The target is Archease, from the Terrabacteria group, and the binder is a nanobody; residues are numbered sequentially along each chain as shown.

Target (Archease): MRTNPGGYRTFDHTADIGLEAWGPTLAEALRAAADGLQALLVRAGPVRERVRRKFNVRAPDVAALTVAWLNELIFAFDVDFLVFRRFEVRAAAPTELTALGYGETVDRSRHQVGTAVKAATYHDLVVAVDPATTRIRVVLDV

Starting nanobody: QVQLQESGGGLVQAGGSLRLSCAASGNTFRFYAMGWYRQAPGKEREFVAAISYGGSTGYADSVKGRFTISRDNAKNTVYLQMNSLKPEDTAVYYCASLARRYWGQGTQVTVSS

Predicted starting complex, target first:
């Protein structure tokens, strides 16, 4: 068993990139989606856990929460130049997420920056919460 | 299409304050980060401040402690409160999405010594 009980994958979506993520709970699926986004933002080079960033996200429903969560991470990359090694995510309700991200400021000598992700979008968005699994499918504007 | 309309610029004495507003129309900015940029004569546009949908903020070093960005998501409006203004803050201020696909017309801020 892995210590991270969810997963993710990317896929082509016209001129953009899609991200699918899953886990046994909403929180684990949201964490897996965050991991997938980080893999797109930093193509290569190990990310160290030098700083910790707290996130609090509220939204009117689970679809909006998912989009808002990923856009918070894109904001942290674009504005603070932060990339993350791992996340701890808690979703007590489908409308609220708290998280800790562990990472560092981008270091061009060690990190190969990947795809320029502009935003997570509502286009073809799926957030399916079933008793045994949560699945997320989101299109990222690149 | 999204339209961005800035307001609140003007002439102000050094040490004074102004509050800029940016009204966004359309639904495509829902859940996106917004920001303010400025351009002084003969210079490139530069980042001033940004705010995410969830309220995370970032500022250029030159304005930290003096400027505050905020947003009202129900009104689809972003604000920039500018305090302790200096002559070097003189510029046209633009509201934009963080991806910079959409820009407003700009509003002039002039700070006299």
């Amino acid at each position: 068993m892995r210590t991270n009980p969810g997963g993710y994958r990317t896929f082509d979506h016209t001129a953009d990139i899609g991200l699918e993520a899953w886990g046994p709970t909403l929180a684990e699926a949201l964490r897996a989606a965050a991991d997938g986004l980080q893999a797109l933002l930093v193509r290569a080079g190990p990310v160290r856990e030098r700083v910790r960033r707290k996130f609090n996200v509220r939204a009117p429903d689970v679809a909006a929460l998912t989009v808002a969560w990923l856009n918070e991470l894109i904001f942290a990359f674009d504005v603070d130049f932060l990339v993350f090694r791992r996340f701890e995510v808690r979703a007590a309700a489908p409308t609220e997420l708290t998280a800790l991200g562990y990472g560092e400021t981008v270091d061009r000598s060690r990190h190969q920056v990947g795809t320029a992700v502009k935003a997570a979008t509502y286009h073809d968005l799926v957030v399916a919460v079933d008793p045994a699994t949560t699945r997320i499918r989101v299109v990222l504007d690149v | 299409q999204v339209q961005l309309q800035e307001s609140g610029g003007g002439l102000v004495q050094a040490g004074g304050s102004l509050r800029l507003s940016c009204a966004a129309s359309g639904n495509t900015f829902r859940f996106y980060a917004m920001g303010w940029y400025r351009q002084a004569p003969g210079k490139e546009r530069e980042f001033v401040a940004a705010i995410s949908y969830g309220g995370s903020t970032g500022y250029a070093d030159s304005v930290k402690g003096r400027f505050t960005i905020s947003r009202d998501n129900a009104k689809n409006t972003v604000y920039l409160q500018m305090n302790s203004l200096k002559p070097e803050d003189t510029a046209v201020y633009y509201c934009a999405s963080l991806a910079r696909r959409y820009w407003g017309q700009g509003t002039q801020v002039t700070v006299s010594s």

Every structure and binding effect described here is a computer prediction, and none of it has been measured in a laboratory.

### S56N

The first mutant carries a single mutation in CDR2, S56N. It is predicted to be neutral for binding, so the starting design remains the incumbent. In the starting model, the binder's S56 hydrogen-bonds to the target's E72 and rests against the target's F75. N56 does both of the same things. Serine and asparagine are both small, uncharged and polar, which probably explains why one can stand in for the other beside an acidic residue.

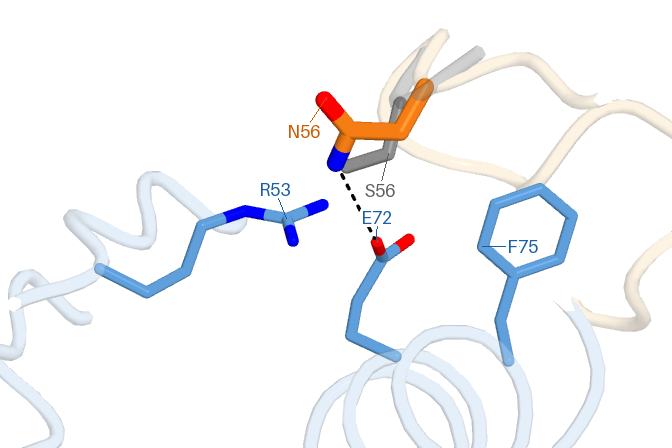
Close-up of S56N near the target's R53, E72 and F75, with the old side chain in gray, the new one in orange and the target's residues in blue. Only one of the repeated predictions is pictured each time, with dashes for its possible hydrogen bonds; a bond that most other predictions lack is treated as absent in the text.

### G54S

This mutant changes another CDR2 position, G54S. We'd expect its binding to be stronger than the incumbent's, and it becomes the new incumbent. The contacts don't explain why. G54 makes a backbone hydrogen bond to the target's E72, while the modelled S54 has only light contact with the target's N56, V57 and E72. Serine does bring a small polar side chain to a polar patch, but in this model it forms no clear hydrogen bond there.

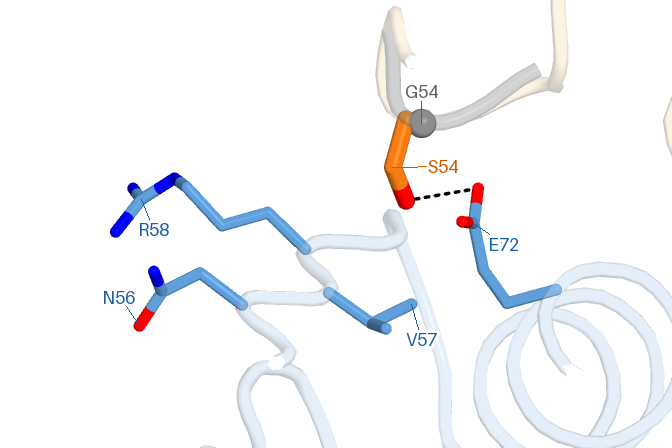
Close-up of G54S near the target's N56, V57, R58 and E72.

### Y32L and A99S

Two mutations come together here, Y32L in CDR1 and A99S in CDR3. The mutant's predicted binding parallels the incumbent's, so nothing is carried forward. At position 32, tyrosine has only a light contact with the target's N71, and leucine has no lasting contact at all. At position 99, alanine sits loosely near the target's K118, A119 and D141, whereas serine settles against K118. The neighboring L98 of the binder also comes to rest on the target's F75. A small loss and a small gain may cancel out, but the pair can't tell us that for certain.

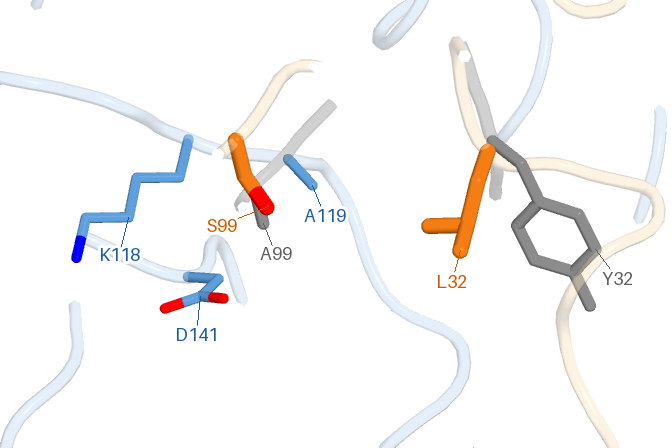
Close-up of Y32L and A99S near the target's K118, A119 and D141.

### F31Y, S56N, A99S and R100K

This mutant combines F31Y in CDR1, S56N in CDR2, and A99S and R100K in CDR3. Against the incumbent, the set is predicted to leave the binder a better one, and all four mutations are carried forward.

F31 leans on the target's Y122 and makes a backbone hydrogen bond to the target's N71. Y31 keeps both contacts and adds packing against P60 and A64. N56 holds the same E72 and F75 contacts as S56, S99 sits against K118, and position 100 has no lasting target contact with either residue. Elsewhere, the binder's Y53 gains a backbone hydrogen bond to E72, S54 hydrogen-bonds to the backbone of the target's N56, and L98 rests on F75. The broader contact of Y31 may contribute, but with four mutations at once, none can be given the credit.

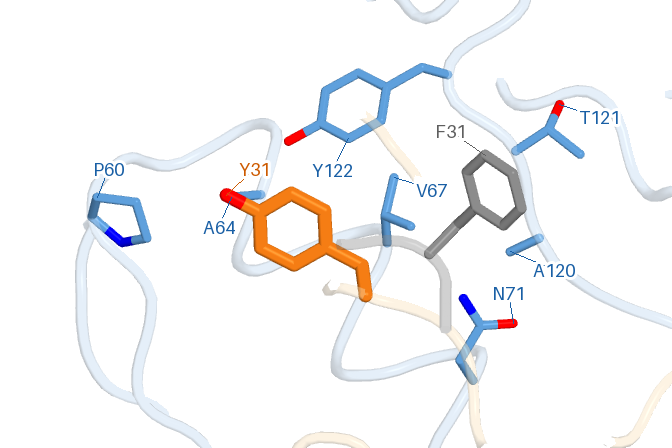
Close-up of F31Y near the target's P60, A64, V67, N71, A120, T121 and Y122.

### Y32L

Here Y32L is tested by itself on the new incumbent. It is predicted to be neutral for binding, and the incumbent stays. The tyrosine rests on the target's A119; the leucine gives that up for a slight contact with N71. Losing the ring appears to cost little, which suggests that this CDR1 position contributes modestly, at least as tyrosine.

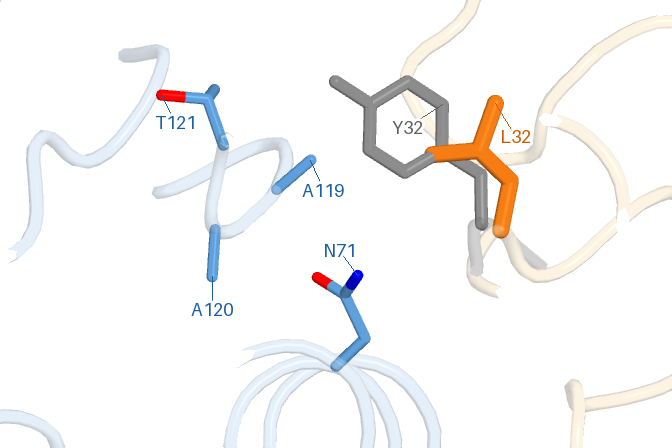
Close-up of Y32L near the target's N71, A119, A120 and T121.

### Y31F, Y32K, I51L and G58D

Four mutations arrive together: Y31F and Y32K in CDR1, I51L and G58D in CDR2. For this mutant, we'd expect binding to be far weaker than the incumbent's, which is retained. The model no longer places the binder reliably, so there are no new contacts to read.

What was at stake is clearer. Y31 packs against the target's P60, A64 and Y122, Y32 rests on A119, and I51 and G58 lie lightly against F75, with G58 also near V79. Y32K and G58D put charges beside nonpolar target residues, a plausible source of trouble. The set doesn't show which mutation does the damage.

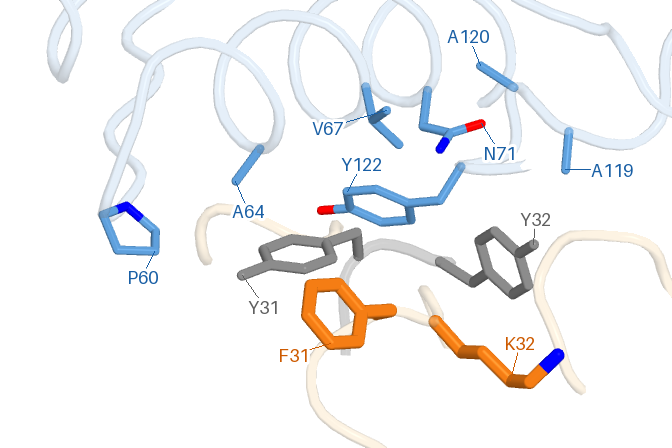
Close-up of Y31F and Y32K near the target's P60, A64, V67, N71, A119, A120 and Y122.

### Y31D and S52L

This mutant pairs Y31D in CDR1 with S52L in CDR2. Its binding is predicted to underperform the incumbent's by a wide margin, and the incumbent stands. Once again the predicted placement can't be trusted.

Before the change, Y31 covers the target's P60, A64 and Y122, while S52 hydrogen-bonds to E72 and touches F75. Aspartate replaces an aromatic ring with a negative charge, and leucine has no side-chain group able to hydrogen-bond with E72. Either could hurt, and the two were not separated.

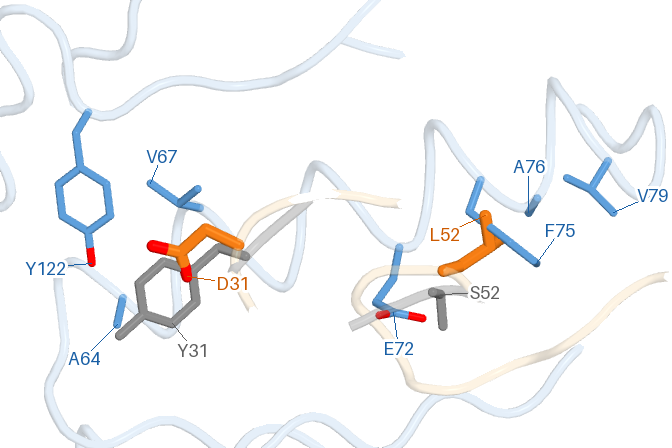
Close-up of Y31D and S52L, with the variant laid onto the earlier design's pose, near the target's A64, V67, E72, F75, A76, V79 and Y122.

### F29L and Y32L

Two CDR1 mutations are made together, F29L and Y32L. Against the incumbent, they are predicted to leave the binder a better one, and both are carried forward. Position 29 has no lasting contact with the target before or after. Y32 rests on the target's A119, while L32 lies lightly near N71, A119 and A120. Since Y32L was neutral alone on this same incumbent, the improvement seems to need F29L, either by itself or in combination. The contacts don't show how; an effect within the binder is possible.

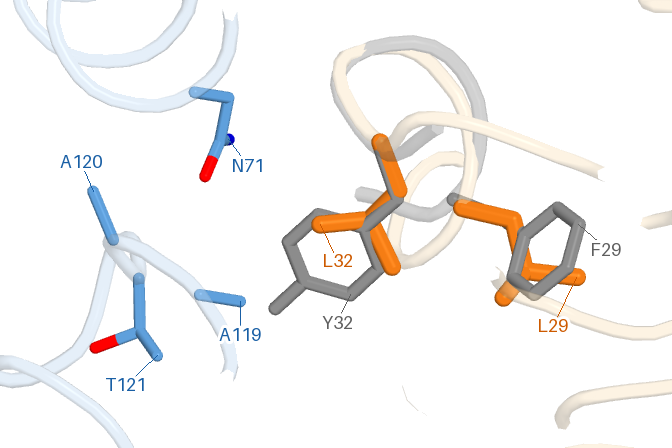
Close-up of F29L and Y32L near the target's N71, A119, A120 and T121.

### Y31R, S52T, G58Y and S99A

This mutant carries Y31R in CDR1, S52T and G58Y in CDR2, and S99A in CDR3. The combination is predicted to be highly unfavorable for binding, so the incumbent holds. No dependable placement survives.

The affected residues include Y31, with its contacts to the target's P60, A64 and Y122; S52, bonded to E72; G58, lightly against F75 and V79; and S99, resting on K118. Arginine puts a positive charge where an aromatic ring sat, and tyrosine is far bulkier than glycine. Both are reasonable suspects, though neither is isolated.

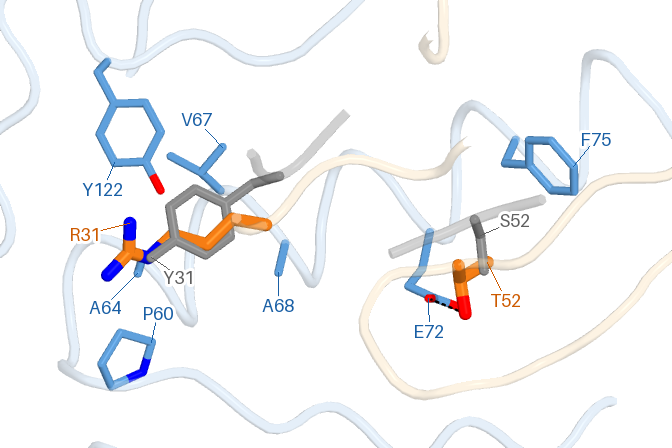
Close-up of Y31R and S52T near the target's P60, A64, V67, A68, E72, F75 and Y122.

### A33P and K100R

The mutations here are A33P in CDR1 and K100R in CDR3. We'd expect binding on par with the incumbent's, which doesn't change. A33 rests on the target's F75; P33 does too, and also reaches N71. Position 100 has no lasting contact either way, and lysine and arginine share a positive charge. The extra proline contact brings no visible predicted benefit.

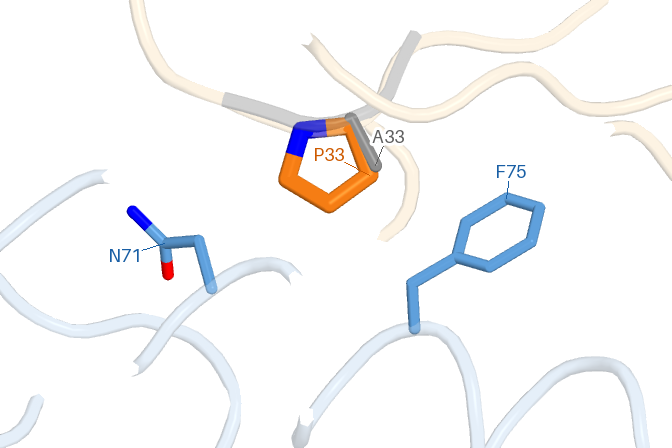
Close-up of A33P near the target's N71 and F75.

### S99D

A single CDR3 mutation, S99D, defines this mutant. Its binding is predicted to underperform the incumbent's, so S99 stays. Both residues rest against the target's K118, but D99 also brings a negative charge close to the target's D141. Repulsion between the like charges is the likely reason, and the nearby positive K118 evidently doesn't make up for it.

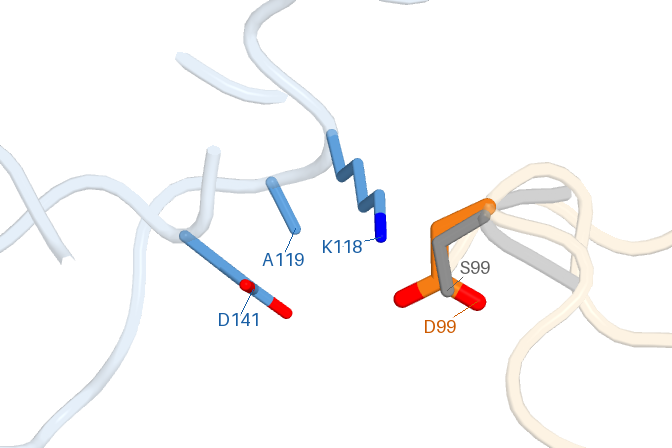
Close-up of S99D near the target's K118, A119 and D141.

### Y31F, S54G, S99G and K100R

This mutant brings together Y31F in CDR1, S54G in CDR2, and S99G and K100R in CDR3. Against the incumbent, it is predicted to leave the binder a poorer one, and none of the four is kept.

F31 retains every listed contact of Y31. S54, by contrast, hydrogen-bonds to the target's E72 and to the backbone of its N56, and G54 keeps only a backbone hydrogen bond to E72. G99 has just a light contact with D78 and K118, and position 100 still makes no lasting contact. The binder's N56 also loses its packing on F75, while L98 gains some on I74. Losing polar side-chain contacts at position 54 fits the result, but the mutations came as a group.

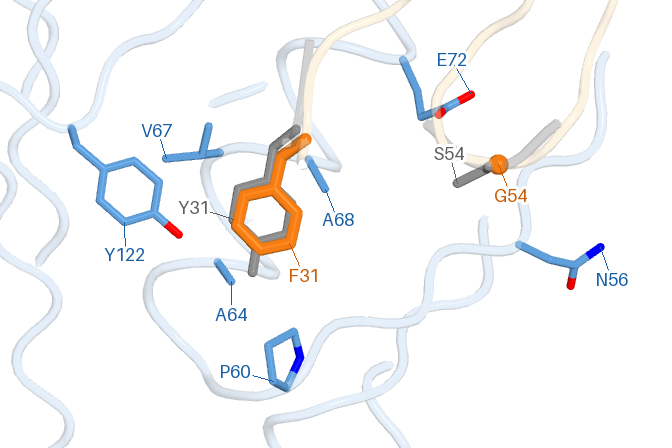
Close-up of Y31F and S54G near the target's N56, P60, A64, V67, A68, E72 and Y122.

### L29F, Y31F, L32Y and N56S

Four earlier changes are reversed at once: L29F, Y31F and L32Y in CDR1, and N56S in CDR2. The set is predicted to be unfavorable for binding, and the incumbent remains. Most contacts survive. F31 still meets the target's P60, A64, Y122 and N71, S56 still meets E72 and F75, and Y32 lies lightly near more residues than L32 does. The one listed loss is the binder's Y53 backbone hydrogen bond to E72. That may matter, but the contacts only partly account for the drop.

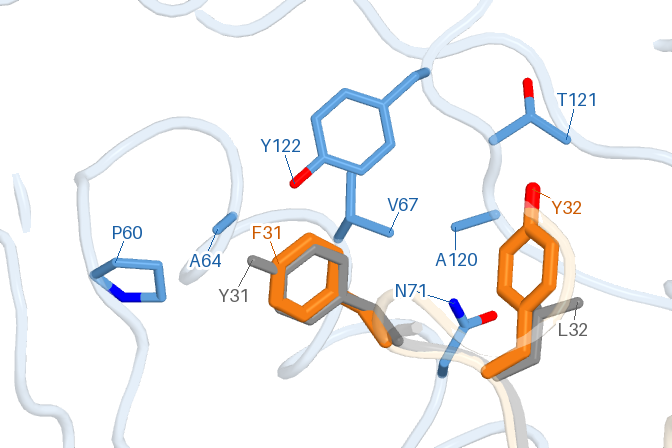
Close-up of Y31F and L32Y near the target's P60, A64, V67, N71, A120, T121 and Y122.

### Y31L and Y53F

This mutant combines Y31L in CDR1 with Y53F in CDR2. We'd expect its binding to be weaker than the incumbent's, which is kept. L31 holds the backbone hydrogen bond to the target's N71 and the contact with Y122, but loses P60 and A64. F53 keeps both of Y53's contacts, packing on A68 and a backbone hydrogen bond to E72. The visible loss is therefore at position 31, where leucine lacks an aromatic ring, though the pair leaves some doubt.

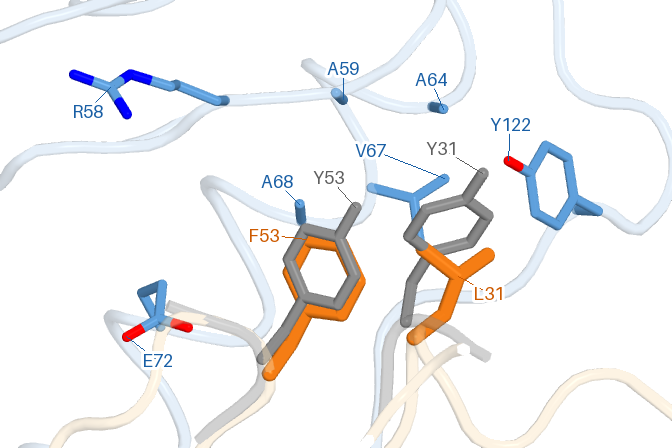
Close-up of Y31L and Y53F near the target's R58, A59, A64, V67, A68, E72 and Y122.

### S54Y

One CDR2 mutation is made here, S54Y. The mutant's binding is predicted to fall far short of the incumbent's, so S54 stays. S54 hydrogen-bonds to the target's E72 and to the backbone of its N56. With tyrosine, the model loses any reliable placement of the binder. The side chain is much larger, and the likeliest reading is that this spot has no room for it.

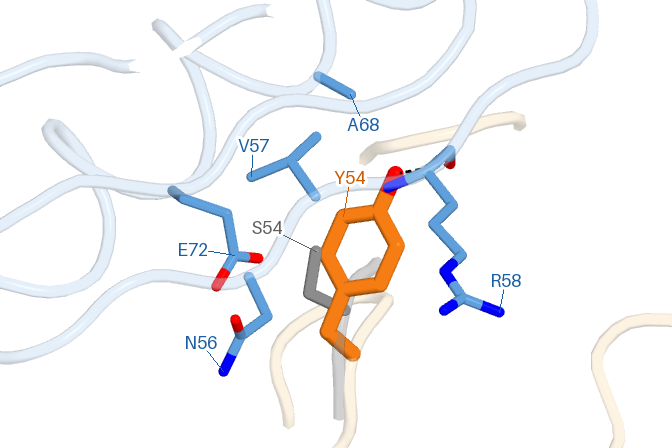
Close-up of S54Y near the target's N56, V57, R58, A68 and E72.

### S54K and S99W

This mutant has S54K in CDR2 and S99W in CDR3. Against the incumbent, it is predicted to leave the binder a much poorer one, and neither mutation is kept. The placement is unreliable again. Lysine might look attractive opposite the acidic E72, but any such attraction doesn't rescue this mutant. Both replacements are much larger than serine, so crowding is a fair guess at either site, and the pair can't say which matters more.

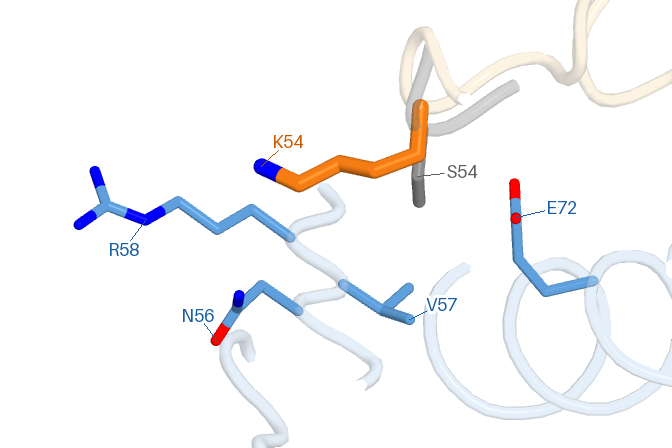
Close-up of S54K near the target's N56, V57, R58 and E72.

### Y31N

The last mutant has one CDR1 mutation, Y31N. It is predicted to be unfavorable for binding, and the incumbent stands. N31 is hardly short of contacts: it hydrogen-bonds to the target's Y122 and to the backbone of A64, keeps its own backbone hydrogen bond to N71, and touches V67 and A68. The binder's R30 also gains contact with Y122. In exchange, the packing on P60 disappears, as does Y53's on A68. The added hydrogen bonds apparently don't replace what the aromatic ring provides.

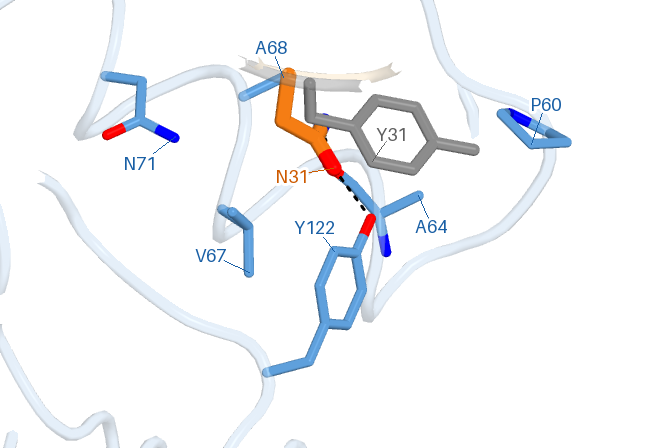
Close-up of Y31N near the target's P60, A64, V67, A68, N71 and Y122.

### The final design

The best design overall is the incumbent set by the F29L and Y32L mutant. It differs from the start by F29L, F31Y, Y32L, G54S, S56N, A99S and R100K, and is predicted to bind far better than the starting nanobody.

Final nanobody: QVQLQESGGGLVQAGGSLRLSCAASGNTLRYLAMGWYRQAPGKEREFVAAISYSGNTGYADSVKGRFTISRDNAKNTVYLQMNSLKPEDTAVYYCASLSKRYWGQGTQVTVSS

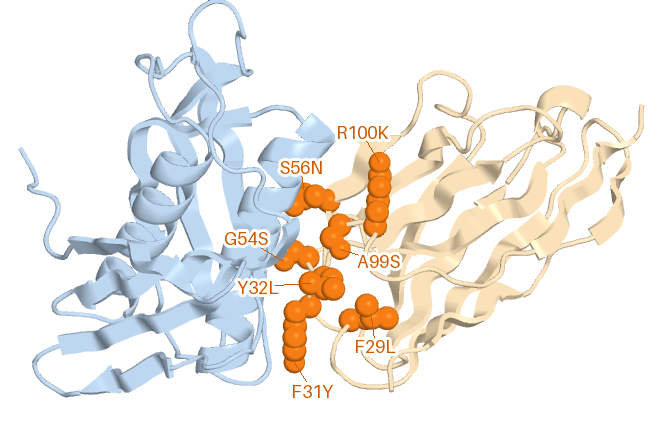
The whole final complex, with the target in pale blue, the binder in pale orange and the side chains that differ from the start as orange spheres.

### What this target wants from a binder

The predictions favor an aromatic residue at position 31, set against the target's P60, A64 and Y122. Asparagine alone is predicted to weaken binding there, and the mutants with leucine, aspartate or arginine also fare worse, though each had company. Tyrosine is the safer choice over phenylalanine, which keeps the same contacts but was never tested alone.

In CDR2, the target's acidic E72 and the neighboring F75 favor small, polar side chains. Serine suits position 54: it beats glycine in the direct test, and tyrosine is strongly disfavored. Serine or asparagine serves at 56. S52 bonds to E72 in the final model, but its replacements were tested only in groups, so its importance is likely rather than shown.

In CDR3, a small, uncharged residue suits position 99, beside K118; aspartate is disfavored, probably because of D141. The binder's R101, never changed, forms a salt bridge with D141 and is worth keeping. L98 adds nonpolar contact with F75 and V79.

Position 32 tolerates leucine, and F29L appears to help without touching the target. Above all, the predictions advise against bulk at 54, negative charge at 99 and the loss of the aromatic ring at 31.